# A helical minibinder for a Cro/CI phage regulator

The starting design is a 74-residue minibinder that lays three helices against a Cro/CI phage transcriptional regulator from Lactobacillales.

Target sequence: MGIVDRIKELCEIHHTNFAEVERRVGISNGQIRRWDNASPKLENIEKVADYFGVTVDYLRGKDPEEKLPTDLDKILDNMMSFDGKPMTENDREAIRAYLEGRFSSK

Starting binder: SPESEEERDAEIFMIVIAKAIDAMAKGEPLPTKEELAKILGMDKKDFKDRLKVVIRKAAGNPQAYQILLRVNMQ

Binder helix 1 runs along a largely hydrophobic target surface that includes L72, I75, F82, I95 and Y98. Helix 3 meets target E9, E12, I13 and F82, while helix 4 reaches target R6, H14 and Y58. All structures and binding effects here are computed, not measured.

Each candidate adds mutations to the parent, the best binder so far, and they carry forward only if it becomes the new parent. Target residues are labelled as such; all others are the binder's.

## Helix 4 and the flanks of helix 1

Is the I15K/D22L/Y65Q candidate predicted to bind more tightly or more loosely than the starting design?

Result: Far more loosely, with no reliable placement on the target. In the parent, I15 and D22 touch target Y98 and L99, and Y65 hydrogen-bonds to target H14 and the backbone of target F52. Charging a hydrophobic contact and removing an aromatic ring are both plausible costs.

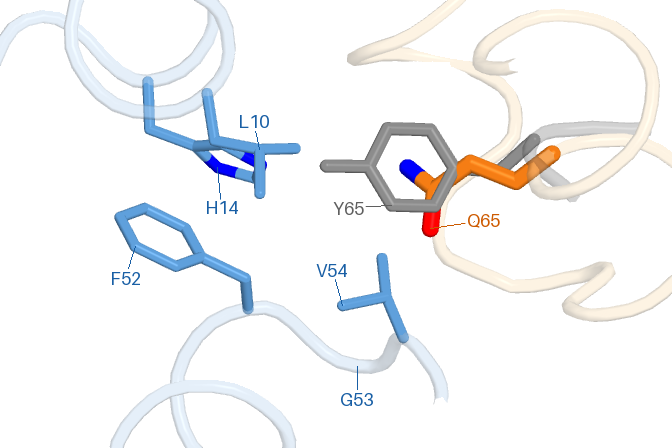
Y65Q beside target H14, F52 and G53, with the old side chain gray, the new one orange and target residues blue. Dashes in these pictures mark polar contacts in a single prediction; a bond that most other predictions lack is treated as absent in the text.

In which direction does D9V/Y65H push predicted binding?

Result: Downward. V9 still touches target F82, though A10 no longer does. H65 keeps the hydrogen bond to target H14 but loses target F52 and G53, perhaps because histidine lacks tyrosine's reach.

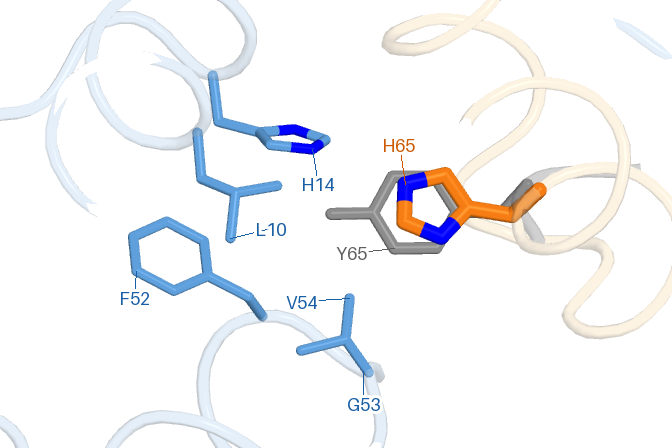
Y65H near target H14, F52 and G53.

Is D9N/M24L/Q74N bad news for binding?

Result: No, predicted binding rises, and this becomes the parent. N9 stays against target F82, L24 adds target T70 to its contact with target L68, and position 74 still has no lasting partner. Branched leucine may fit this loop better, although no mutation is tested alone.

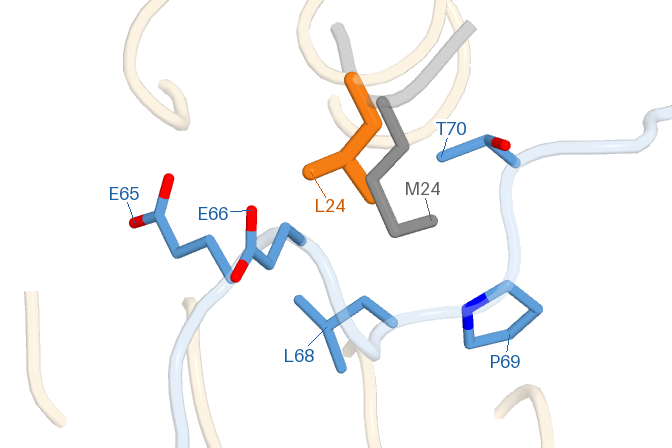
M24L beside target L68, P69 and T70.

Does F13V/R70N tighten or loosen predicted binding?

Result: Neither; it stays about the same. V13 loses target F82 and only grazes target M79. N70 keeps target L68 but gives up arginine's other contacts, including a salt bridge to target D63. The contacts do not explain why these losses cost so little.

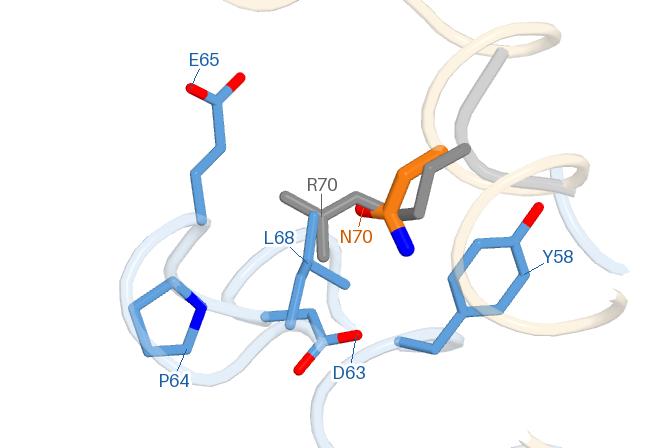
R70N among target Y58, D63, E65 and L68.

Which way is L24F/K52Q expected to move binding?

Result: Downward. F24 keeps target L68 but loses target T70. Q52 still rests on target I13, but its neutral amide cannot form lysine's salt bridges to target E9 and E12. Either the bulkier ring or the lost polar contacts could be responsible.

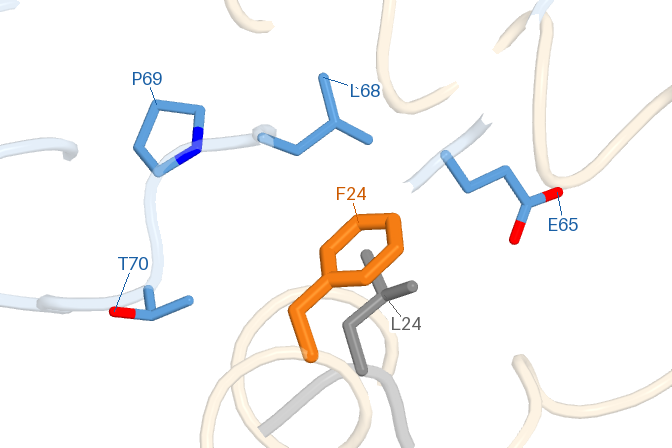
L24F near target L68 and T70.

## Around the middle of helix 1

Does M14F/M73R spell trouble for binding?

Result: Yes, predicted binding suffers badly. F14 keeps target I95 and trades target D91 for target L76 and M79. M73 lies against target M1, R6 and Y58; arginine there gains a salt bridge to target D63 but brings positive charge close to target R6. K52 also loses its bridge to target E9. Repulsion may outweigh the new pairing.

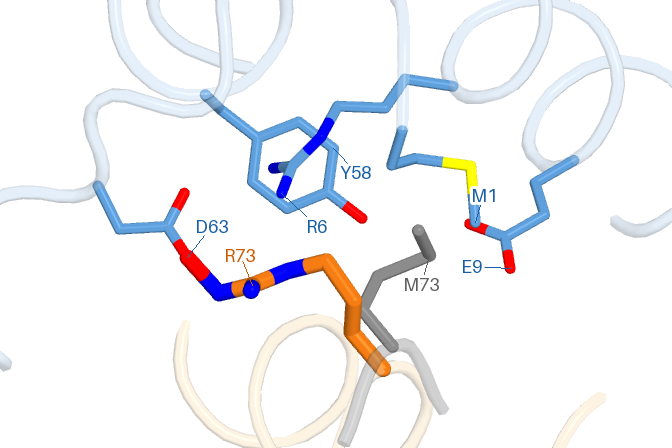
M73R among target R6, Y58 and D63.

Should M14F/D22K bind more tightly or more loosely than the parent?

Result: Neither; it is predicted to bind about as well. F14 holds target I95 but loses target D91, while position 22 shifts from brushing target L99 to resting on target F103. Phenylalanine seems tolerable here, which casts suspicion on M73R in the previous candidate.

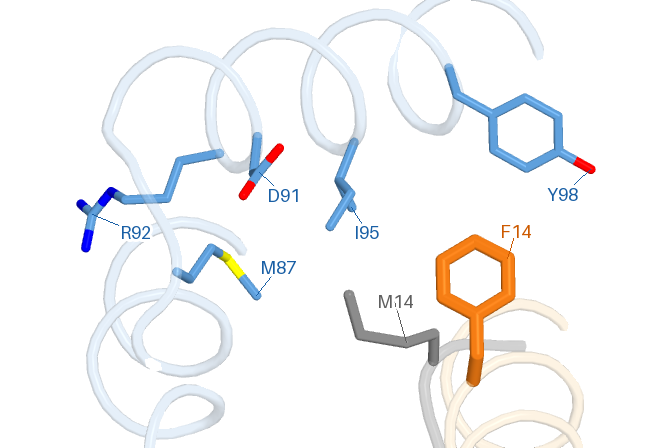
M14F near target D91, I95 and Y98.

Where does A18F/I21W/I55E send predicted binding?

Result: Steeply downward, leaving no dependable model of the complex. The parent's A18 sits against target Y98 and L99, I21 against target L72 and I75, and I55 against target I13. Two large rings may overcrowd helix 1's contact face, and glutamate puts charge on a hydrophobic contact.

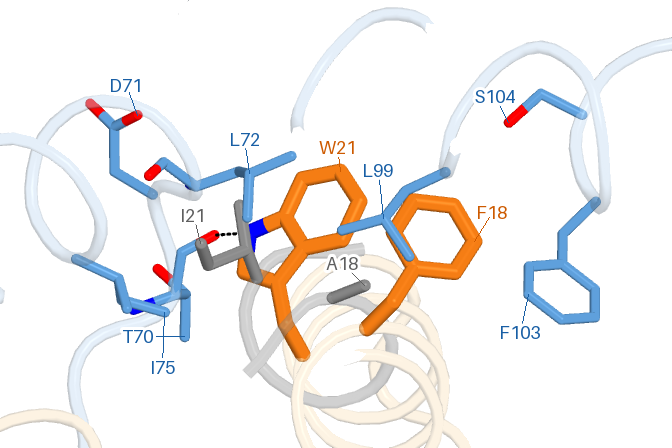
I21W and A18F with target L72, I75, L99 and F103.

Is M14F/A58S bad for binding?

Result: No, the prediction is neutral. F14 leaves target D91 and spreads over target A94, I95 and Y98, while S58 has less contact with target F82 than alanine does. K57 also loses its backbone hydrogen bond to target D83, so gains and losses may cancel.

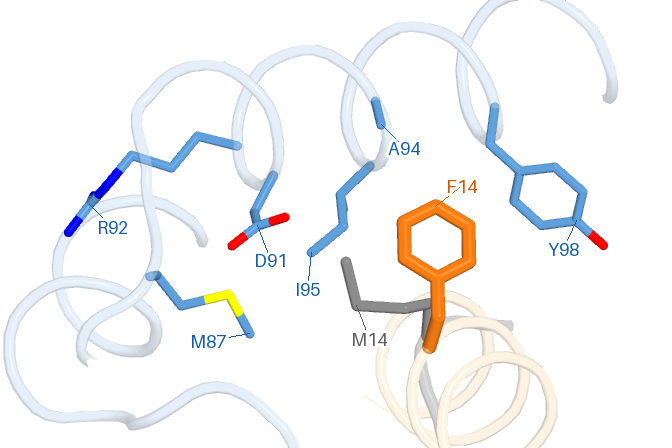
M14F beside target A94, I95 and Y98.

Is M14F/K19E predicted to hold the target more tightly or more loosely?

Result: More tightly, and it becomes the parent. F14 again covers target A94, I95 and Y98. E19 keeps lysine's hydrogen bond to target Y98 and adds a salt bridge to target R102, which D22 now pairs with too. Since M14F brings no gain in its other combinations, charge matching is the likelier explanation, though K19E is not isolated.

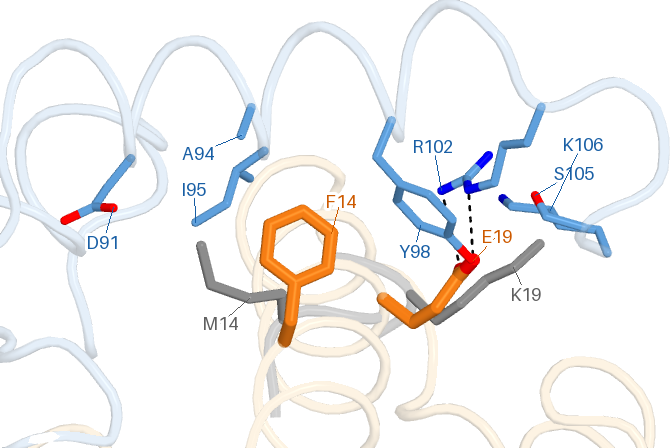
M14F and K19E with target A94, I95, Y98 and R102.

## Helix 1 and the target's loops

In which direction does E6R/F13Y/I55V push computed binding?

Result: Downward. R6 only skims the target, as glutamate does, and Y13 adds a hydrogen bond to the backbone of target M80. V55 still touches target I13, with one carbon fewer. Thinner packing, including I21's lost contact with target L76, may outweigh the new bond.

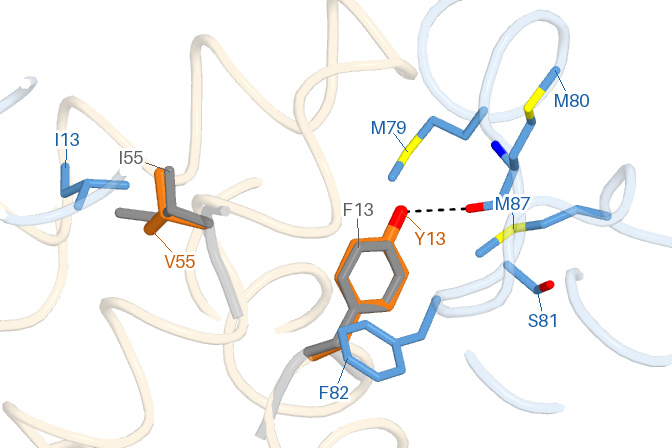
F13Y and I55V with target I13, M80, S81 and F82.

Is I21N/L24R bad news for binding?

Result: Yes, modelled binding suffers. I21 touches target L72, I75 and L76, whereas N21 keeps only the first and hydrogen-bonds to the backbone of target T70. R24 replaces leucine's light contacts with bonds to the backbone of target E65 and E66. These polar bonds apparently do not repay the lost hydrophobic packing.

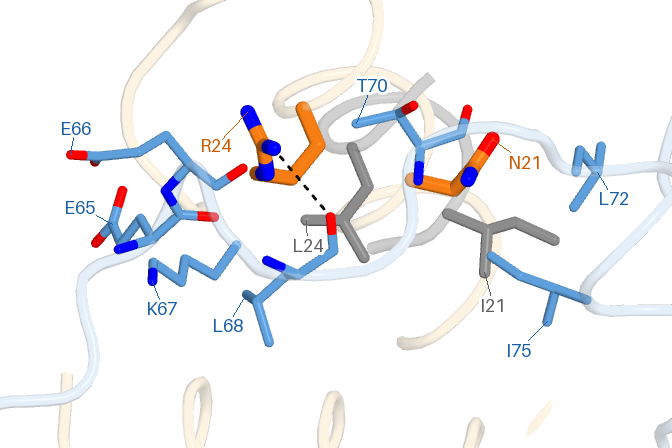
I21N and L24R near target E65, E66, T70 and L72.

Does N9D/E19K/L24M make predicted binding tighter or looser?

Result: Looser. All three positions revert to their starting residues. D9 still touches target F82 and M24 rests on target L68, but K19 puts a like charge beside target R102 in place of a salt bridge. F14 also loses target A94 and Y98. This fits a preference for an acid at position 19.

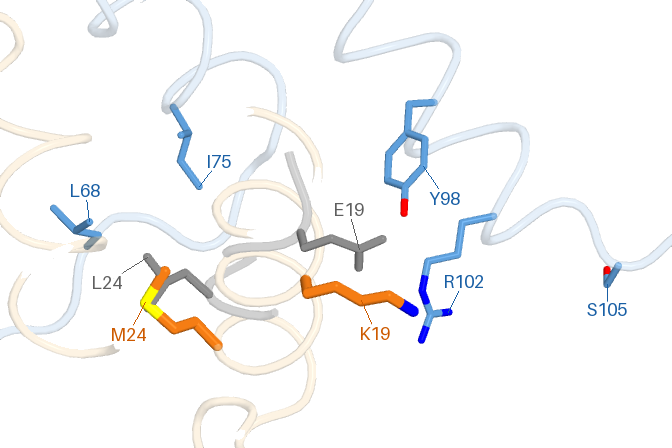
E19K and L24M with target L68, Y98 and R102.

## The contact faces of helices 3 and 4

Which way does A25V/M73R move predicted binding?

Result: Sharply downward. V25 makes fuller contact with target T70 and L72 than alanine does. R73 loses target M1 and again approaches target R6, while K52 loses both its salt bridges. The recurrence suggests that arginine disturbs this charged patch.

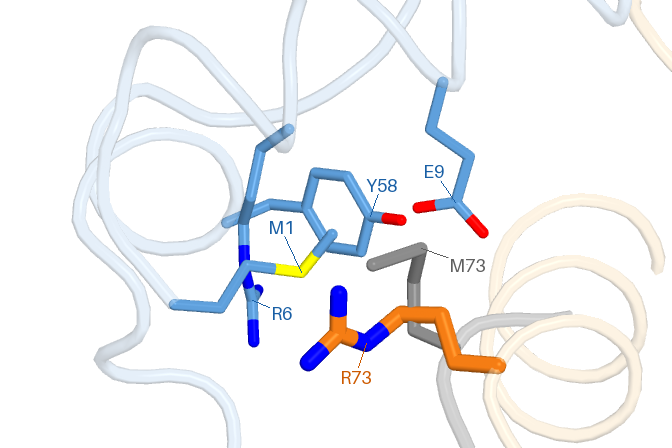
M73R near target M1, R6, E9 and Y58.

Does I55T/N72Q hurt binding?

Result: Yes, predicted binding falls a long way. T55 stays on target I13 but is smaller and more polar than isoleucine. The longer Q72 also touches target I13, giving up asparagine's hydrogen bond to target E9. Both changes could contribute.

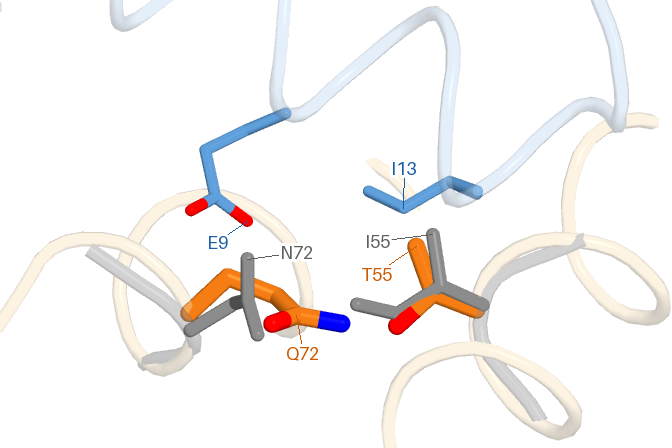
N72Q and I55T beside target E9 and I13.

Is A25T/R56M expected to bind more tightly or more loosely than the parent?

Result: More loosely. T25 settles against target L72, which alanine only brushes, and M56 preserves arginine's contacts with target I13 and H15. These small changes offer no clear explanation.

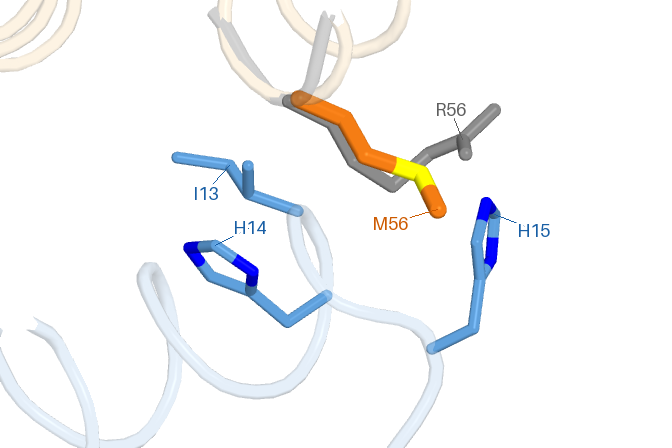
R56M beside target I13, H14 and H15.

In which direction does F13Y/A58N/M73R push modelled binding?

Result: Far downward. Y13 again bonds to the backbone of target M80, and N58 gains a glancing contact with target F82. R73 pairs with target D63 but sits near target R6 and loses methionine's packing, while K52 loses its bridge to target E9. With large drops in three different combinations, M73R is the probable cause.

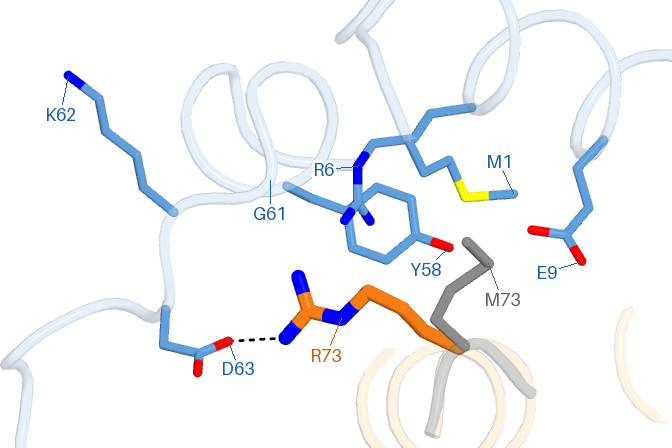
M73R with target R6, E9, Y58 and D63.

Is K52H/V53A/Q63L bad news for binding?

Result: No, predicted binding rises, and this becomes the parent. L63 lies against target I75, N78 and M79, which glutamine only grazes, and plausibly suits that largely nonpolar patch. H52 gives up two salt bridges but hydrogen-bonds to target E9 and keeps target I13. Position 53 has no stable target contact before or after. The gain cannot be assigned to one mutation.

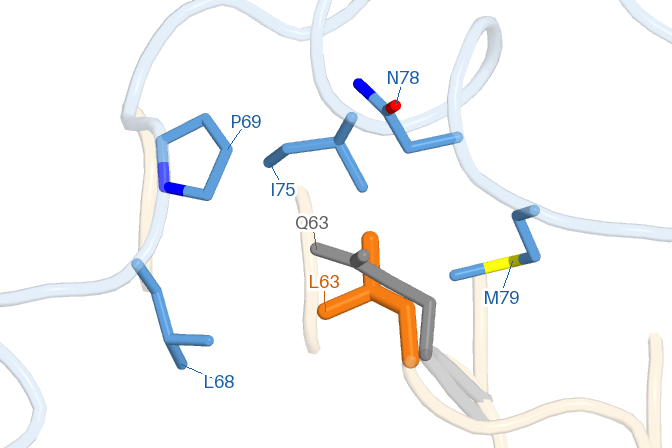
Q63L beside target I75, N78 and M79.

## The whole interface

This last candidate is the best overall and is predicted to bind far better than the start. It carries D9N/M14F/K19E/M24L/K52H/V53A/Q63L/Q74N.

Final binder: SPESEEERNAEIFFIVIAEAIDALAKGEPLPTKEELAKILGMDKKDFKDRLHAVIRKAAGNPLAYQILLRVNMN

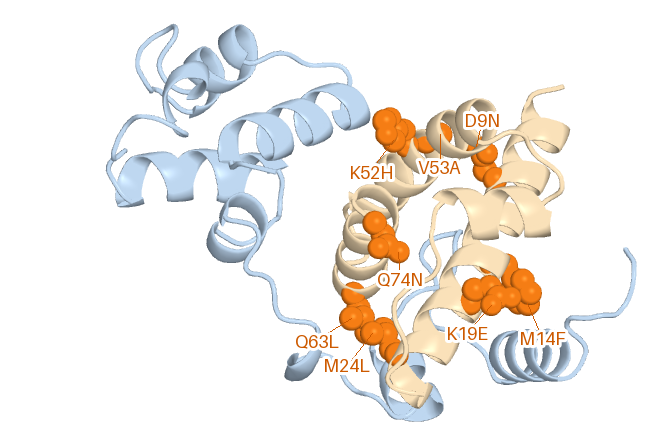
The final complex, with the target pale blue, the binder pale orange and side chains that differ from the start as orange spheres.

Because the mutations come in groups, preferences at single positions remain inferences. Along helix 1, the predictions favor a fitted hydrophobic face: small A18 against target Y98 and L99, I21 against target L72, I75 and L76, and L24 by target L68. Methionine or phenylalanine serves at position 14, over target I95. Beside this face, acidic E19 and D22 complement target R102.

On helices 3 and 4, the predictions favor nonpolar I55 on target I13, L63 on target I75 and M79, and uncharged M73 beside target R6. They also favor polar groups with suitable reach: Y65 spanning target H14 and F52, and H52 and N72 meeting target E9.

The changes to avoid, by these predictions, are positive charge at 73 or 19, large rings at 18 and 21 together, and smaller or more polar replacements for I21 and I55. An added hydrogen bond or salt bridge is not expected to be enough when it comes with lost packing or a nearby like charge.